# Antibody Fv variants against an XRE-family HTH domain

The target was the XRE-family HTH domain of a DNA-binding transcriptional regulator from Actinomycetes.

Target sequence: MPAPTPDLRALGVEVAHQRKERGWSIDRLAEATGVHRKTIIEIEAGRVAARISTLHGIAHALGVPLPDLVAPVCARHPKAVGRPTPLVEK

Starting Fv, numbered sequentially along each chain: VH: QVQLQQSGPRLVRPSQTLSLTCAISGDSITRIHMAWSWIRQSPSRGLEWLGRTEYFGSWRNDYAVSVKSRITVNPDTSRNQFTLQLNSVTPEDTALYYCARLPLSYKPSARHYWGQGTLVTVSS VL: QSALTQPASVSGSPGQSITISCTGTSSNIGKSKRITWYQQHPDKAPKVLLYYRNKRPSGVSSRFSGSKSGNTASLTISGLQAEDQADYHCSSFSGEPEVVFGGGTKLTVL

Predicted structure:
């Protein structure tokens, strides 16, 4: 079966949320990661599919788990048959 | 073992500046993903976060909206300490003041440490 | 008024389980990963029981557990013991750089 398209806008919203939760500007995140500020803007807008290495650097700078940062790319996917319900987070 | 030792005056007059110091031992103030924070506690307001300073390549401060116009948190790397300055105090600033190292990361090895607390009274 | 709502008090008997709620908004509880629970005994600084919603630091008893449903985070204490009598605070680190606390819950062990 073809894989669903990753939700890059949801990823971008989560990156912006985590950055703002830390009180960081886009320039601050760019400085902390070595990623060009224009690339940060494009990621947060959902206009580019960032490499895993870039997302790992962002997650490290923000102090968040990479799985939590990227989970939104699958948020609109249908649940697989037989997958367990997420623990305690309901 | 990390310890946070607080010092500063316990009585401050209205309109003056409240200044407290938090000395850090067993860790560096430049440890990444740590919020070097000031929190106060009073019977009427409970626990109240005032602000923090954080090092990640450079220093960044964040302050609660309620005190943002009056507060400064300053790191001092040479003494491995950080300070609270709260200007123009009133009796409503009377509280038990804590400094704390609050982790900003999810890692299980990140630990919270609190100072011993300083009861500051603002009165004439 | 606190940004996060906790009951003012709860009580339980030794050996029972109790749950303390912490209700907020979608931004400060529902979507937040940075929910922390503190225990505070009289005349002492708060001590972390849970961070990142439900993770226990080493040295904290497995009797303490955390969960979240919708915009309500919950602390559950099982096997209640006399030394669990204390104040309990929730906090969240979300929406803006500001940390917000609940009003606190006094737990009485009967």
């Amino acid at each position: 079966m073809p894989a669903p398209t990753p939700d890059l806008r949801a990823l971008g919203v989560e990156v912006a949320h985590q950055r703002k939760e830390r009180g960081w500007s886009i320039d601050r995140l760019a400085e902390a990661t070595g990623v060009h500020r224009k690339t940060i803007i494009e990621i947060e807008a959902g206009r580019v599919a960032a490499r895993i290495s870039t997302l790992h650097g962002i997650a490290h700078a923000l102090g968040v788990p990479l799985p939590d940062l990227v989970a939104p790319v699958c948020a609109r996917h249908p649940k697989a048959v037989g997958r367990p319900t997420p623990l305690v987070e309901k | 073992q990390v310890q946070l030792q607080q010092s500063g005056p316990r009585l401050v007059r209205p309109s003056q500046t409240l200044s407290l110091t938090c000395a850090i031992s067993g860790d560096s103030i430049t440890r990444i993903h740590m919020a070097w924070s000031w929190i106060r506690q009073s019977p009427s307001r409970g626990l109240e976060w005032l602000g923090r300073t954080e090092y990640f390549g450079s220093w960044r401060n964040d302050y609660a909206v309620s005190v943002k116009s009056r507060i400064t948190v300053n790191p001092d790397t040479s003494r491995n300490q950080f300070t609270l300055q709260l200007n123009s105090v009133t009796p409503e600033d009377t509280a038990l003041y804590y400094c704390a190292r609050l982790p900003l990361s999810y890692k299980p090895s990140a630990r919270h440490y609190w100072g011993q607390g300083t009861l500051v009274t603002v009165s004439s | 008024q606190s940004a996060l709502t906790q009951p003012a008090s709860v009580s339980g008997s030794p050996g029972q389980s109790i749950t303390i709620s912490c209700t907020g908004t979608s931004s400060n509880i529902g979507k937040s990963k940075r929910i922390t629970w503190y225990q505070q005994h009289p005349d002492k600084a708060p001590k972390v029981l849970l961070y990142y919603r439900n993770k226990r630091p080493s040295g904290v008893s497995s009797r303490f557990s955390g969960s979240k449903s919708g915009n309500t985070a919950s602390l559950t204490i099982s096997g209640l013991q006399a030394e669990d009598q204390a104040d309990y605070h929730c906090s969240s680190f979300s929406g803006e750089p500001e940390v917000v606390f609940g009003g606190g819950t006094k737990l009485t062990v009967l």

All structures and changes in binding were computed, not measured.

## CDR-H2 and the light-chain contacts

The variant VH R60H far outperformed the starting design in silico. In CDR-H2, the arginine had only grazed target W24. Histidine lay against target G23, W24 and R28 and hydrogen-bonded to the backbone of R22 and G23. A compact, largely neutral ring probably suited this arginine-bearing surface better than another long cation. This variant became the current lead.

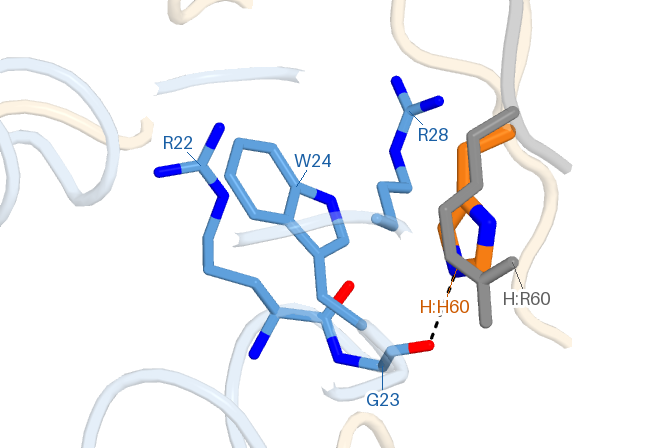
VH R60H with target R22, G23, W24 and R28, showing the old side chain in gray, the new one in orange and target residues in blue. The close-ups each come from a single predicted structure, whose polar contacts are dashed; only those that persist from model to model count as bonds in the text.

VL Y52R was a poorer predicted binder than the current lead. The CDR-L2 tyrosine had rested on target P65 and hydrogen-bonded to D68, whereas arginine found no lasting contact, even with that acid nearby. A flexible, charged side chain may have fitted this site poorly.

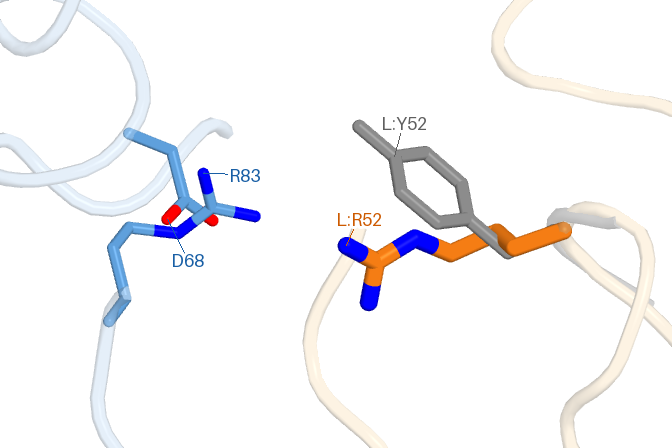
VL Y52R with target D68 and R83, the old binder superimposed on the new pose.

The swap VH F56H was predicted to be tolerated, with little change. Histidine preserved the packing against target W24 and A32 and the backbone hydrogen bond to R28, but lost contact with A61. The smaller ring apparently covered enough of the patch, although phenylalanine was retained.

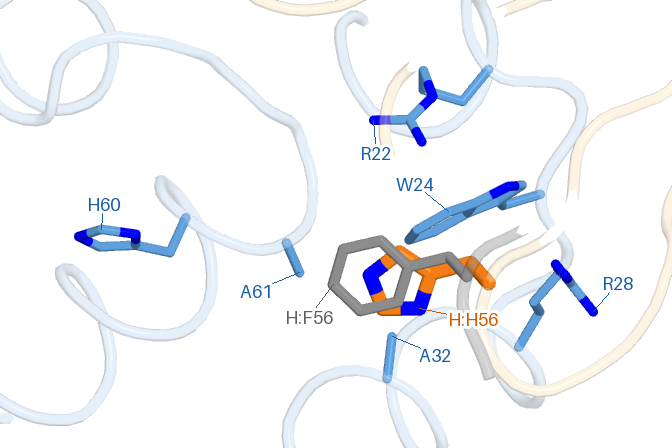
VH F56H with target W24, R28, A32 and A61.

For VH R52Y, the predicted effect was negative. Arginine had hydrogen-bonded to the backbone of target E21, and tyrosine bonded to that of R22 instead. Some contacts formed elsewhere, but VH H60 and VL P97 lost their packing against target G23, as did VL K33 against target D68. The rigid ring may have disturbed the surrounding fit.

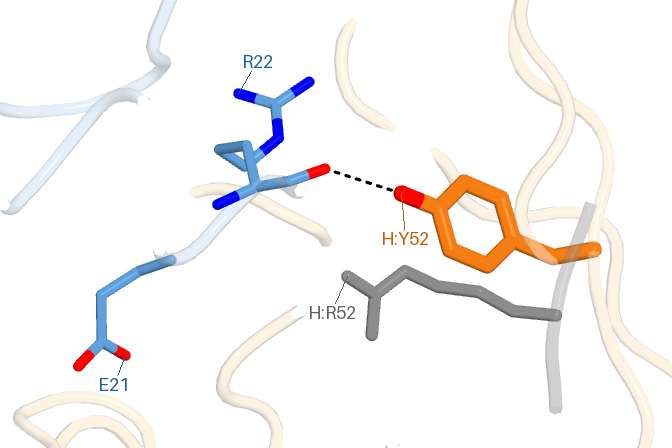
VH R52Y with target E21 and R22.

A variant combining VH F56Y and VL S32D underperformed the current lead by a wide margin in silico. The pose shifted, and the tyrosine hydrogen-bonded to target H60 and the A61 backbone while giving up phenylalanine's contacts with W24 and R28. In CDR-L1, serine had brushed target H17 and E21, and aspartate brushed only E21. Either the displaced ring or repulsion between the acids could have contributed, but neither swap was tested alone.

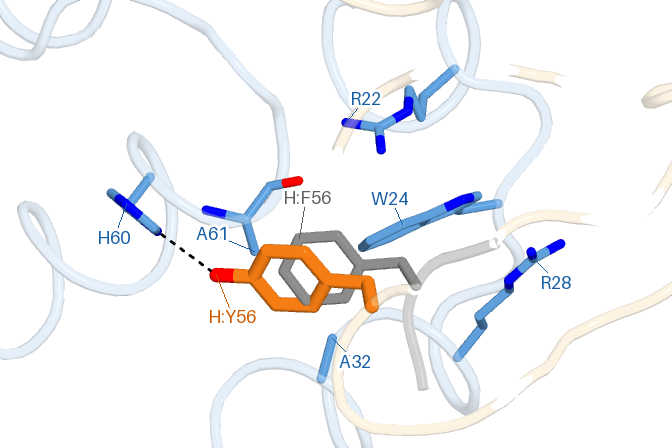
VH F56Y with target W24, R28, A32, H60 and A61.

## CDR-L3, CDR-H1 and the surrounding loops

VL E96S was predicted to be advantageous and was carried forward alongside VH R60H. Both side chains at this CDR-L3 position made only glancing contact with target K20 and E21, so direct contacts did not explain the gain. Removing a negative charge near target E21 may have eased repulsion.

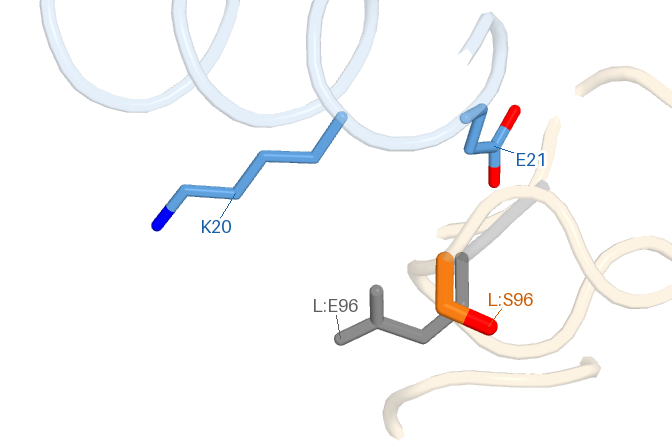
VL E96S with target K20 and E21.

The predicted effect of VH S58T was neutral, and serine stayed. Both residues hydrogen-bonded to target R28 through backbone and side chain. Threonine preserved the hydroxyl, and its extra methyl group appeared to add nothing.

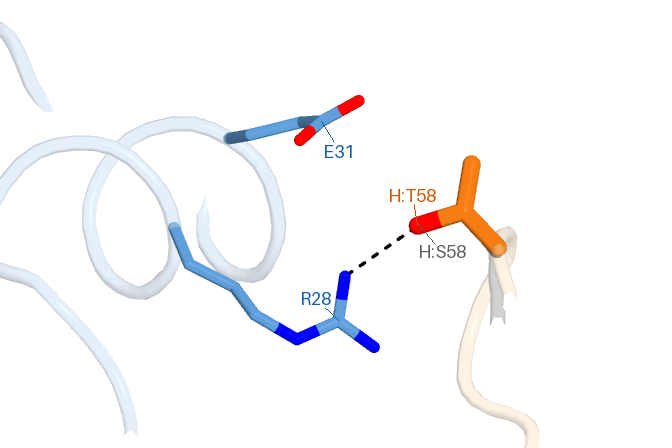
VH S58T with target R28 and E31.

VL N54W was predicted to be harmless but brought no gain, and it was not kept. Neither asparagine nor tryptophan engaged the target consistently, suggesting that this CDR-L2 position lay outside the working interface.

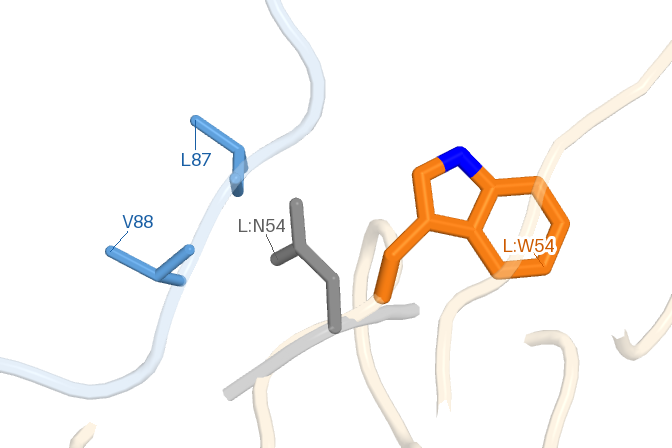
VL N54W with target L87 and V88.

Together, VH H33N and VL P97G gave a better predicted binder, and both entered the current lead. In CDR-H1, histidine had packed against target H60 and G63 and hydrogen-bonded to the backbone of H60 and A61. Asparagine kept the bond to target H60 and added one to R22. In CDR-L3, proline's contact with target G23 gave way to main-chain hydrogen bonds between glycine and target K20 and E21, plausibly because glycine is flexible and has the amide hydrogen that proline lacks. VH R52 also moved its backbone bond from target E21 to R22. The gain could not be assigned to either swap alone.

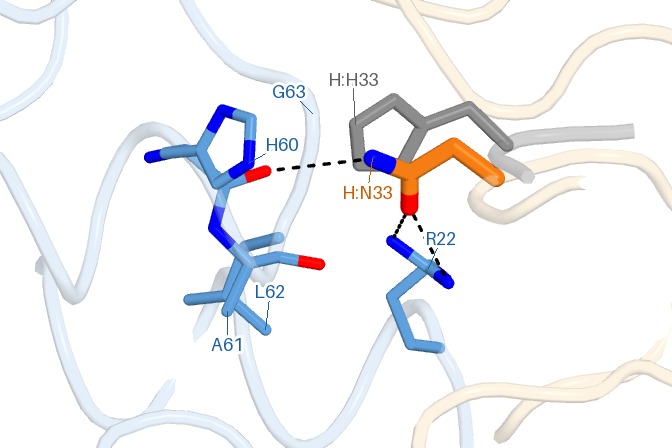
VH H33N with target R22, H60, A61 and G63.

## Around target E21, R22 and D68

VH L104Y underperformed the current lead in silico. Tyrosine lay against target R22 as leucine had, but nearby in CDR-H3, VH Y106 lost its main-chain hydrogen bond with target G63. VH H60 also lost contacts with target R22 and G23. The larger side chain may have pushed these loops out of position.

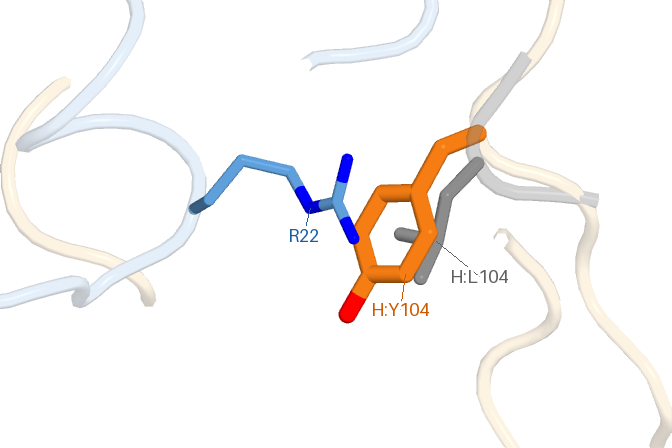
VH L104Y with target R22.

The swap VL S32F was predicted to be highly damaging. In the current lead, serine hydrogen-bonded to target E21, whereas phenylalanine could only lean against it. The backbone bonds from VL G97 to target K20 and from VH R52 to target R22 also disappeared. A bulky nonpolar ring was probably a poor substitute for a small hydrogen-bond donor beside this carboxylate.

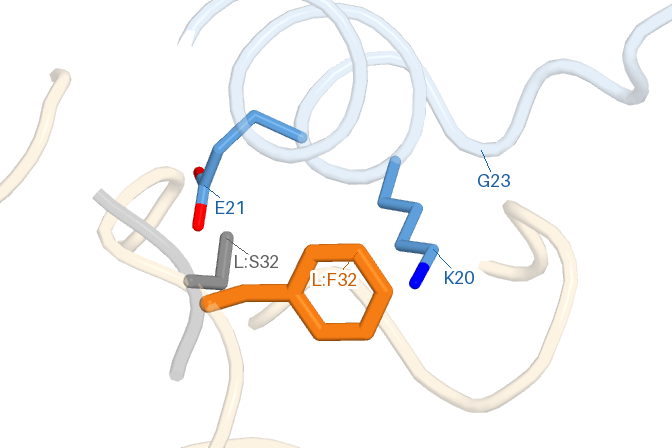
VL S32F with target K20, E21 and G23, the old binder superimposed on the new pose.

VL Y52F roughly matched the current lead in silico and was not adopted. Tyrosine's contacts with target P65 and D68 were replaced by faint ones with G63 and V64, and VL K33 lost its salt bridge to target D68. Those contacts therefore seemed dispensable. Set against the arginine variant, this suggested that an uncharged ring mattered more than the hydroxyl.

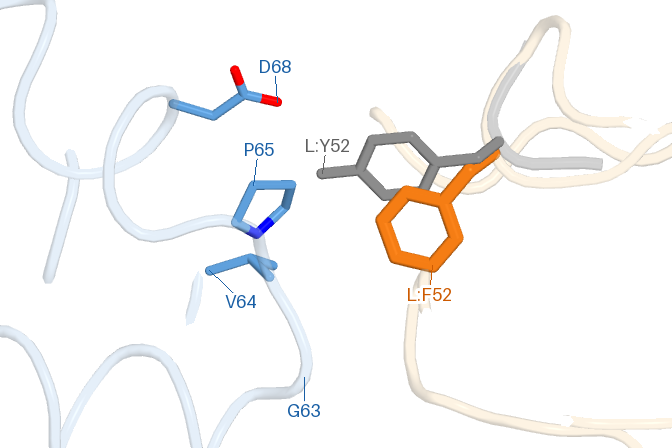
VL Y52F with target G63, V64, P65 and D68.

Pairing VL Y52D with VL F93H produced a much poorer predicted binder. Aspartate held none of tyrosine's contacts with target P65 and D68, and may have been repelled by the latter. In CDR-L3, histidine kept phenylalanine's packing against target E21 and added a hydrogen bond to its backbone. VH H60 and VL K33 also lost contacts. The aspartate was a plausible cause, but the two effects were not separated.

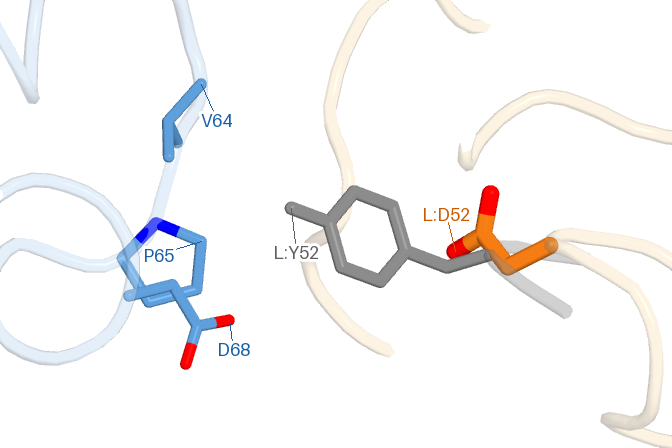
VL Y52D with target V64, P65 and D68.

VH E54G was predicted to be harmful. The CDR-H2 glutamate had formed a salt bridge with target R22 and had both hydrogen-bonded to and packed against W24. Glycine, lacking a side chain, replaced none of this. VH R52 and VH H60 also lost their bonds to the target R22 backbone, suggesting that the glutamate helped seat the loop.

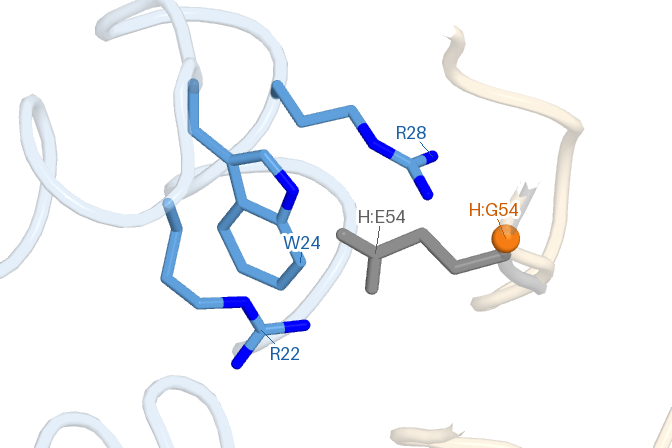
VH E54G with target R22, W24 and R28.

With VL R34D, the predicted effect was strongly negative. The CDR-L1 arginine had made a salt bridge with target E21 and a hydrogen bond to the L62 backbone, despite lying near the like charge of target R22. Aspartate scarcely reached target E21. Pairing with that acid apparently outweighed any repulsion from R22, and the swap put a negative charge in its partner's place.

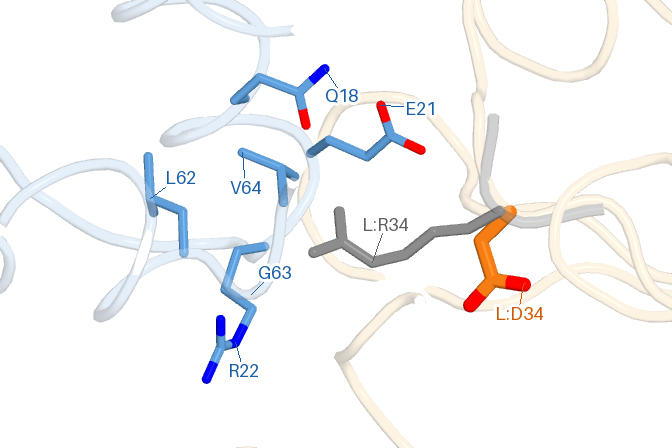
VL R34D with target E21, R22 and L62.

## The whole interface

The best design overall carried VH H33N, VH R60H, VL E96S and VL P97G, and it far outperformed the starting Fv in silico. Its interface was modelled with confidence.

Final sequence: VH: QVQLQQSGPRLVRPSQTLSLTCAISGDSITRINMAWSWIRQSPSRGLEWLGRTEYFGSWHNDYAVSVKSRITVNPDTSRNQFTLQLNSVTPEDTALYYCARLPLSYKPSARHYWGQGTLVTVSS VL: QSALTQPASVSGSPGQSITISCTGTSSNIGKSKRITWYQQHPDKAPKVLLYYRNKRPSGVSSRFSGSKSGNTASLTISGLQAEDQADYHCSSFSGSGEVVFGGGTKLTVL

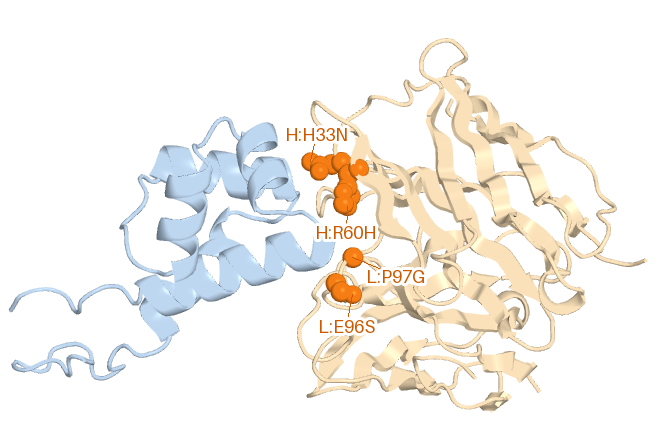
The final complex, with the target in pale blue, the binder in pale orange and side chains that differ from the start as orange spheres.

The predictions favored a binder that gripped target E21 through W24 with complementary charges and backbone hydrogen bonds. This meant arginine at VL 34 and a small hydroxyl at VL 32 for target E21, glutamate at VH 54 for target R22 and W24, and a compact histidine at VH 60 against target G23, W24 and R28. Neutral serine was preferred to glutamate at VL 96, and asparagine at VH 33 with glycine at VL 97 was favored as a pair.

VH 56 accepted phenylalanine or histidine, VH 58 serine or threonine, and VL 52 tyrosine or phenylalanine. The predictions disfavored bulky aromatics at VH 52, VH 104 and VL 32, removal of the salt bridges to target E21 and R22, and arginine at VL 52. Acids at VL 32 and VL 52 also looked unfavorable, although each was tested only alongside another swap.